The starting design is a 125-residue nanobody directed at a heavy-metal-associated domain-containing protein from Eubacteriales.

Target sequence: MNQVHYNVSGLINNPVKTQVKNVLEEIDGVQKVNIDLGRSTVEVHYNDPADDCSIRNAIEHVGCKVND

Starting design: QVQLVETGGGLVQAGGSLRLSCAASGRTSSLKIMAWFRQAPGTEREFVALIKYDGSTEYADSVKGRFVISRDNDKNMAYLQMNSLKSEDTAIYYCGASVVLPRSPLRTTEAYWYWGQGTQVTVSS

A model of the two together, with the target as the first chain:
């Protein structure tokens, strides 16, 4: 089991949170998604075939930005 | 954002060959899957072929043995070699791609996040 924890800009409201959660849950291998609007964070637990690159790309596809 | 551009369509005689290309640009560092679909007038978009980043491929039964999909990961290109073309292959061919491998069935349009504008292939008898 792998995990990532990102600071994410653009998590401005519940509709956006729902969009991000939905797109991440669509990725094969994603097990758990935690989104904290107040902290602007996204935490993802995952196995293969999901990977860090796919998760980042999905968050950015919604229009958010992953801050390193 | 990924942009896809198809080229290589045209008019060809039955029994002939044609090679389609799909060029991906933009944020392409992790295209996990690319595919070709086609659509004839009055029909839904139909799966033709797919290729994953690791090189594995799948084909619709109607094109197996005649079409070959390939990709160049360094150039973010996908190709469709179409041989032994038949009139029923006449359609607009669309390139699709995604930066994730989704849970959705990969032979469905829902699996693909980006699409090109399509290229016409017309097979004359």
């Amino acid at each position: 089991m792998n995990q990532v924890h990102y600071n994410v800009s653009g998590l401005i409201n519940n509709p956006v949170k729902t969009q991000v959660k939905n797109v991440l849950e669509e990725i094969d291998g994603v097990q758990k998604v935690n989104i904290d609007l107040g902290r602007s964070t996204v935490e993802v637990h995952y196995n293969d075939p999901a990977d860090d690159c796919s998760i980042r790309n999905a968050i950015e596809h919604v229009g958010c930005k992953v801050n390193d | 954002q990924v942009q896809l551009v198809e080229t290589g369509g045209g008019l060809v005689q039955a029994g002939g060959s044609l090679r389609l290309s799909c060029a991906a640009s933009g944020r392409t560092s992790s295209l996990k899957i690319m595919a070709w679909f086609r659509q004839a007038p009055g029909t839904e978009r139909e799966f033709v072929a797919l290729i994953k980043y690791d090189g594995s491929t799948e084909y619709a039964d109607s094109v197996k043995g005649r079409f070959v999909i390939s990709r160049d990961n360094d150039k973010n290109m996908a190709y469709l070699q179409m041989n032994s073309l038949k009139s029923e292959d006449t359609a607009i061919y669309y390139c699709g791609a995604s930066v994730v491998l989704p849970r959705s069935p990969l032979r469905t349009t829902e699996a693909y996040w980006y699409w090109g504008q399509g290229t016409q292939v017309t097979v004359s008898s």

Residues are numbered sequentially along each chain, without an antibody numbering scheme. All structures and binding outcomes here come from computation, and none is measured.

The binder meets the target mainly through CDR3. Its V99 rests on target N57 and V100 on target I27 and S54, while L101 and R103 hydrogen-bond to the target backbone between E25 and V30. Binder W113 and Y114 lie against a helical surface around target H61. In CDR1, R27 and K32 form salt bridges with target E60 and D51, respectively, and S30 touches target C53. Each round makes replacements in the best design so far, called the parent.

## Round 1: R27->S and W113->Y

In the variant with R27->S and W113->Y, the binder's predicted hold on the target is weaker. No reliable pose emerges, so only the parent's contacts offer clues. Serine cannot form the salt bridge to target E60, and tyrosine has less ring surface to cover target V23, A58 and H61. Either change could be responsible.

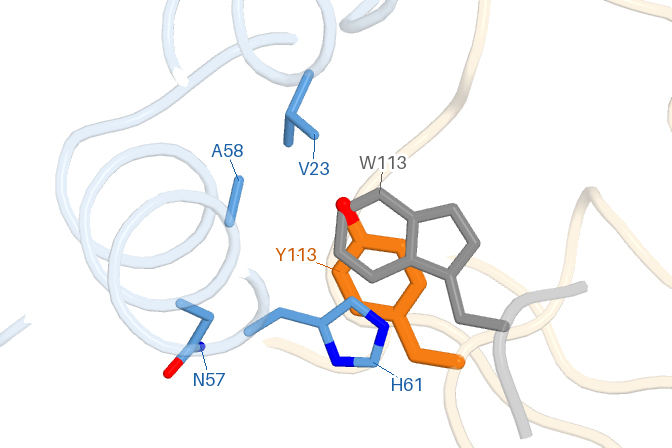
W113->Y beside target V23, N57, A58 and H61, with the old side chain gray, the new one orange and target residues blue. The close-ups each come from a single predicted structure, whose polar contacts are dashed; the text follows the consensus of the predictions, so the two can differ.

## Round 2: W113->Y and Y114->S

With W113->Y and Y114->S, the binder is expected to bind much less tightly. Its placement is uncertain. Parent Y114 both hydrogen-bonds to target H61 and leans against it, so shrinking these neighboring aromatics together plausibly leaves that histidine poorly covered.

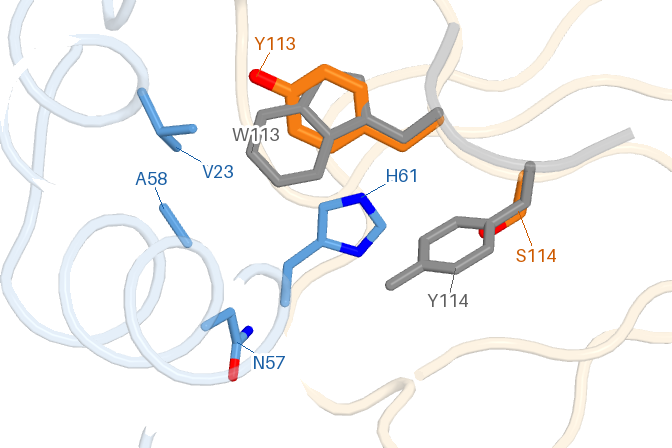
W113->Y and Y114->S near target V23, N57, A58 and H61.

## Round 3: V100->T and S104->T

Computationally, the binder carrying V100->T and S104->T binds less well than the parent. The model settles on no clear pose. Threonine at 100 would bring a hydroxyl toward nonpolar target I27, a likely cost. Binder S104 only grazes target E26, though its replacement may also contribute.

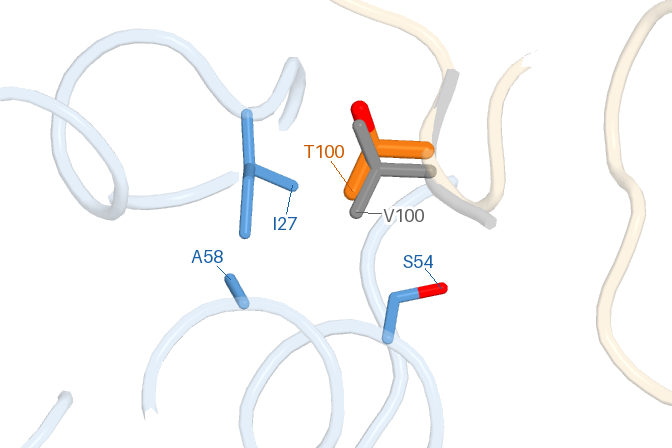
V100->T with target I27, S54 and A58.

## Round 4: L101->I and R103->Q

Swapping in L101->I and R103->Q leaves a much weaker predicted binder. The complex cannot be modelled reliably. In the parent, L101 pairs backbones with target D28 and touches P49. Binder R103 pairs backbones with target E26, hydrogen-bonds to the main chain of E25 and V30, and lies along E26 and D28. Shorter, uncharged glutamine may serve this acidic stretch poorly, but the replacements are not separated here.

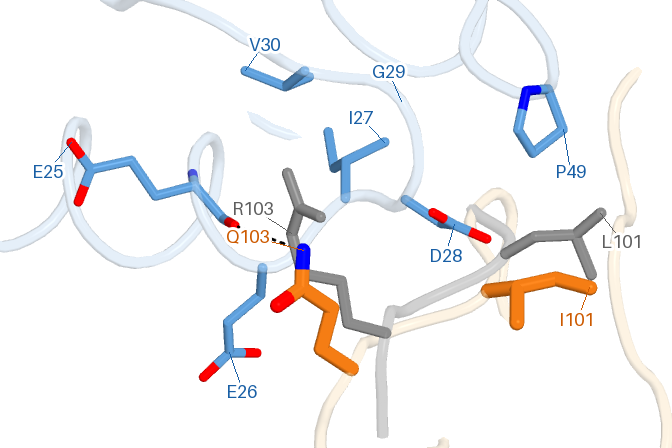
R103->Q and L101->I beside target E25 through V30 and P49.

## Round 5: L101->F and R103->L

The likely effect of L101->F and R103->L is that binding gets weaker. The variant has no dependable pose. Leucine at 103 has no side-chain donors for the target backbone, and phenylalanine at 101 may be too bulky beside target P49.

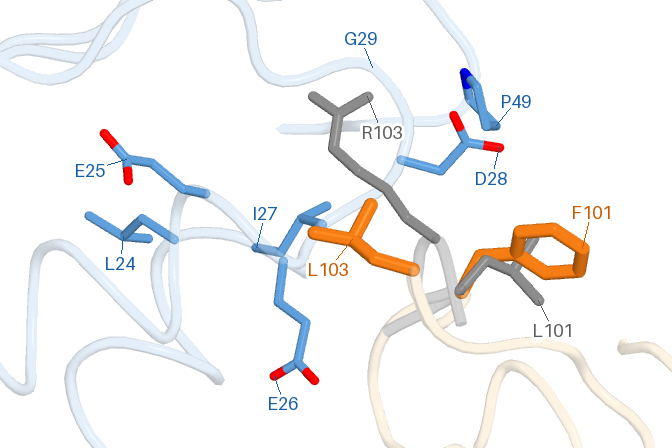
R103->L and L101->F, laid onto the parent's pose, near target L24 through G29 and P49.

## Round 6: L101->K and Y114->M

L101->K and Y114->M, applied to the parent, yield a much looser binder in the prediction. Where it sits is unresolved. Lysine would put a charge where leucine meets target P49, and methionine lacks both the ring and the hydroxyl that tyrosine can offer target H61. Their shares of the loss are unknown.

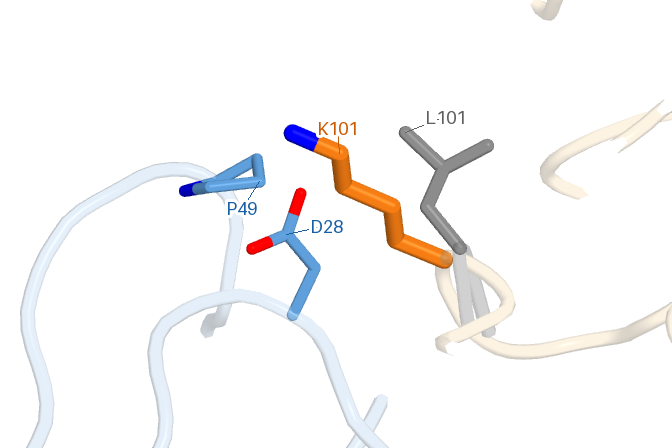
L101->K, laid onto the parent's pose, with target D28 and P49.

## Round 7: R103->I

In the R103->I variant, the modelled hold on the target is far weaker. No trustworthy pose is found, but this lone replacement shows that position 103 matters. Like glutamine and leucine, isoleucine lacks arginine's reach and positive charge, which probably suit the backbone carbonyls and acidic side chains of this target segment.

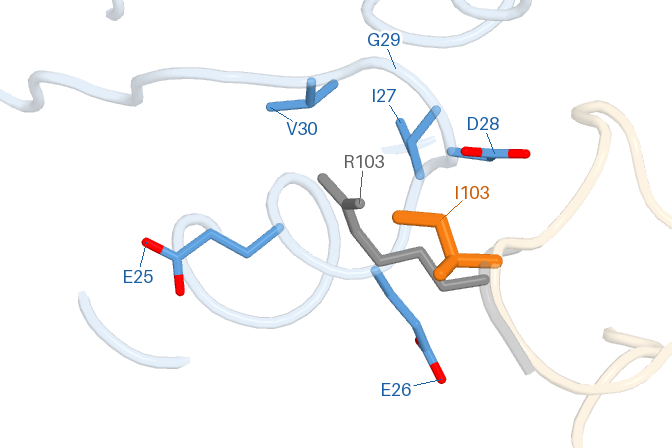
R103->I, laid onto the parent's pose, beside target E25 through V30.

## Round 8: L101->A

With L101->A, the binder is expected to bind less tightly. Its position on the target becomes uncertain. Alanine could in principle keep the backbone hydrogen bond to target D28, so the larger nonpolar side chain seems to matter, perhaps by touching target P49 or supporting the CDR3 loop.

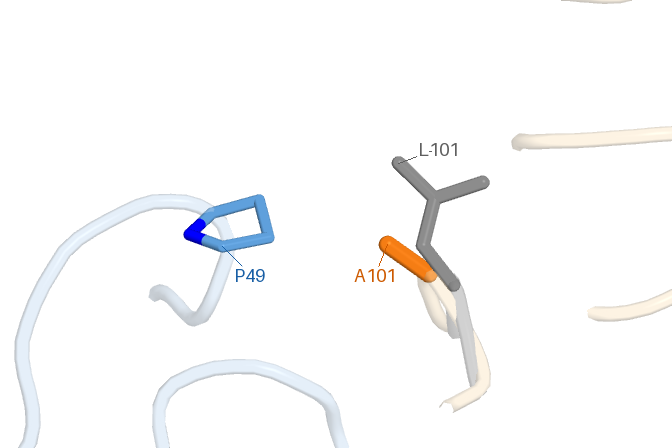
L101->A next to target P49.

## Round 9: W113->H

Computationally, the binder carrying W113->H compares very unfavorably with the parent. It finds no convincing pose. Histidine is smaller and more polar than tryptophan, and probably cannot span target V23, A58 and H61, which lie on separate helices.

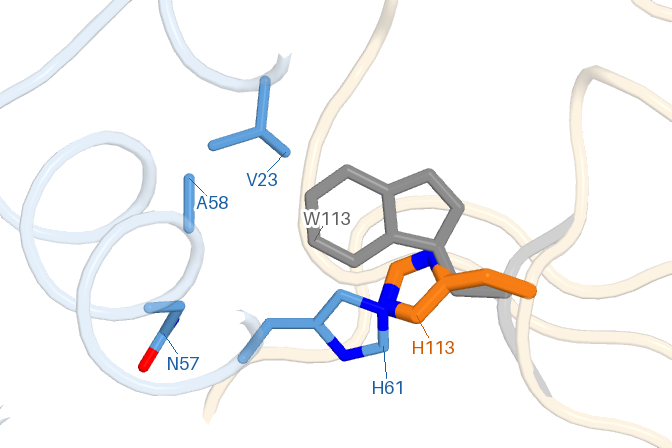
W113->H, laid onto the parent's pose, with target V23, N57, A58 and H61.

## Round 10: S30->T and V100->I

Swapping in S30->T and V100->I makes a stronger predicted binder. I100 keeps valine's contacts with target I27 and S54 and also reaches E26. T30 only brushes target C53 and N57, whereas serine sat against C53, and binder V99 gains a backbone hydrogen bond to target N57. Fuller packing at 100 is a plausible cause, although neither replacement is tested alone. This variant becomes the parent.

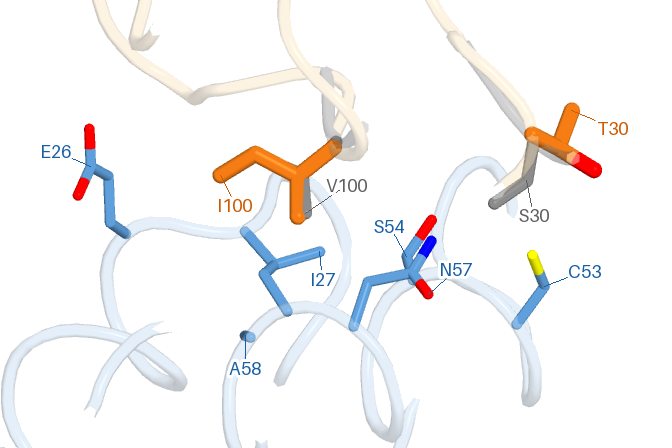
V100->I and S30->T among target E26, I27, C53, S54, N57 and A58.

## Round 11: W113->Q

The likely effect of W113->Q is that binding gets much weaker. The model cannot place the variant with any certainty. As with tyrosine and histidine, the simplest inference is that the replacement lacks the broad nonpolar face that tryptophan lays over target V23, A58 and H61.

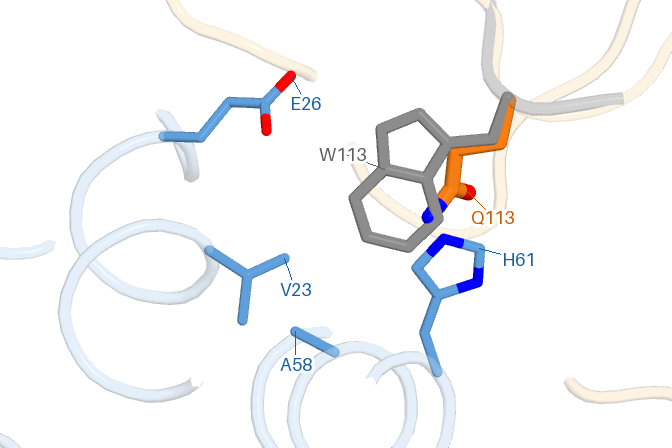
W113->Q, laid onto the parent's pose, near target V23, E26, A58 and H61.

## Round 12: L101->I

L101->I, applied to the parent, yields a tighter predicted binder. The contacts do not explain why: I101 keeps the backbone bond to target D28 and the contact with P49, while binder V99 loses its hydrogen bond to target N57. The result points to R103->Q as the liability in round 4, although that parent was different. I101 is carried forward.

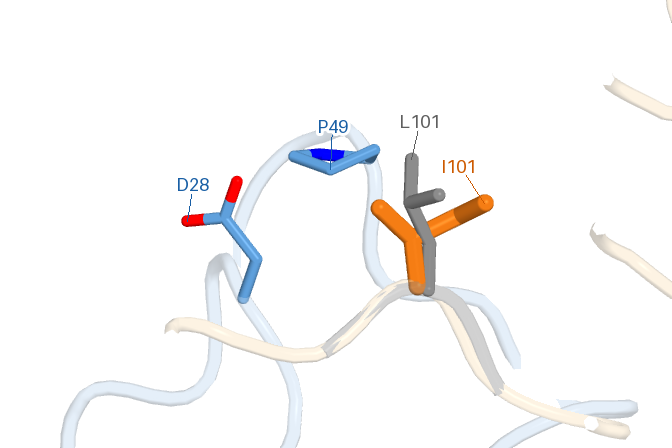
L101->I with target D28 and P49.

## Round 13: K32->R

In the K32->R variant, the binder's computed hold is weaker. Arginine preserves the salt bridge to target D51 but gives up the contact that lysine makes with C53 in this parent. Elsewhere, binder I101 leaves target P49, and binder V99 regains its bond to target N57. Charge alone seems insufficient, and the slimmer lysine may fit better.

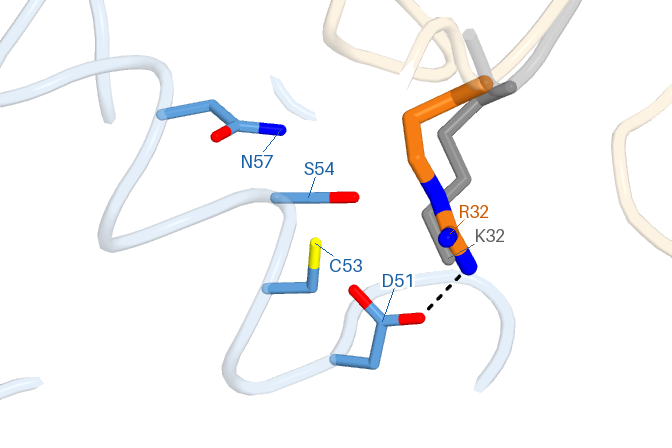
K32->R near target D51, C53, S54 and N57.

## Round 14: R27->F and I100->M

With R27->F and I100->M, the binder is expected to bind less tightly. Binder F27 makes no lasting contact with the target, so the salt bridge to E60 disappears. M100 still meets target I27 and S54 but no longer E26. Either loss could account for the decline.

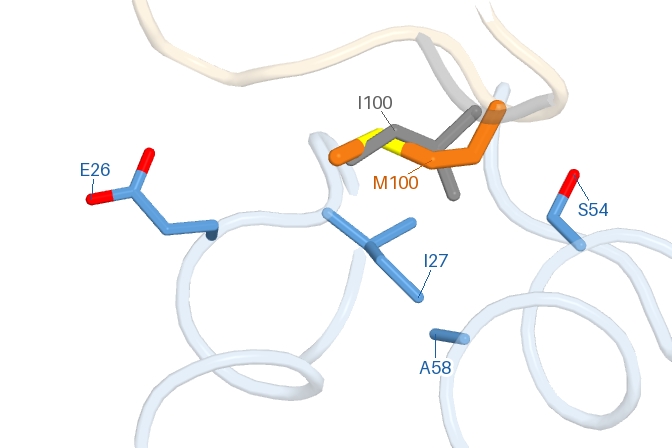
I100->M with target E26, I27, S54 and A58.

## Round 15: P102->N

Computationally, the binder carrying P102->N compares unfavorably with the parent. Both residues only skim target E26 and D28, so direct contacts explain little. Proline may stiffen CDR3 between I101 and R103, and the variant also loses a hydrogen bond from binder S29 to target N57.

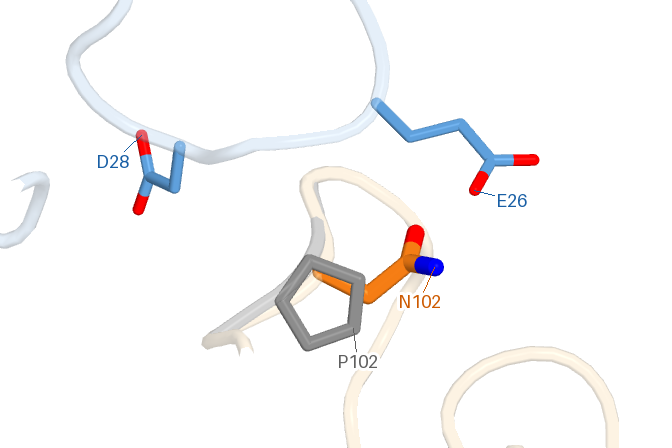
P102->N beside target E26 and D28.

## Round 16: S29->N and V99->S

Swapping in S29->N and V99->S leaves a stronger predicted binder. Binder N29 keeps serine's hydrogen bond to target N57 and now also nestles against it, while S99 retains valine's contact with N57 and adds a backbone hydrogen bond. Binder Q1 gains a bond to the backbone of target E60, and I101 loses touch with target P49. A closer polar fit around N57 may explain the gain, which belongs to the pair. Both replacements are kept.

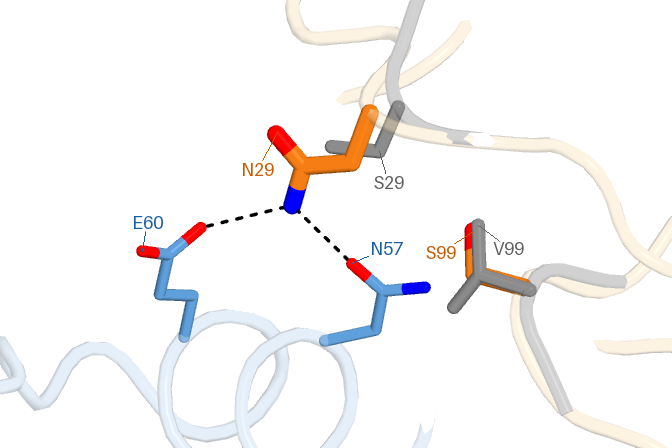
V99->S and S29->N with target N57 and E60.

## The final design and what the target favors

The round 16 variant is the best overall. It differs from the start by S29->N, S30->T, V99->S, V100->I and L101->I, and is predicted to bind much more strongly, with a confidently modelled interface.

Final design: QVQLVETGGGLVQAGGSLRLSCAASGRTNTLKIMAWFRQAPGTEREFVALIKYDGSTEYADSVKGRFVISRDNDKNMAYLQMNSLKSEDTAIYYCGASSIIPRSPLRTTEAYWYWGQGTQVTVSS

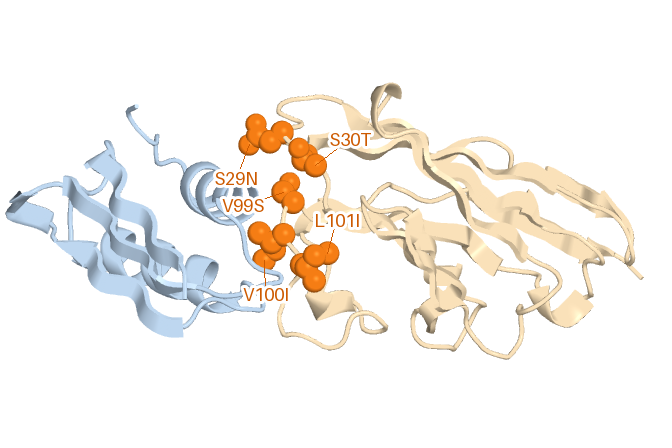
The whole final complex, with the target pale blue, the binder pale orange and side chains that differ from the start as orange spheres.

The predictions favor a binder built around R103 and W113. The long, positive arginine engages the target backbone from E25 to V30. The broad tryptophan covers target V23, N57, A58 and H61, and in the final design also hydrogen-bonds to E26. Shorter, uncharged residues at 103 and smaller or more polar ones at 113 are best avoided.

Around these anchors, the models prefer branched nonpolar isoleucine at 100, against target E26, I27 and S54, and at 101, where the backbone pairs with target D28. They favor proline over asparagine at 102, and lysine over arginine at 32, opposite target D51. Compact polar N29, T30 and S99 suit target N57, though each arrives with another replacement. Y114 against target H61 also appears worth keeping, as does R27 despite its absence from the final contacts, but both are only ever replaced in pairs, so that evidence is weaker.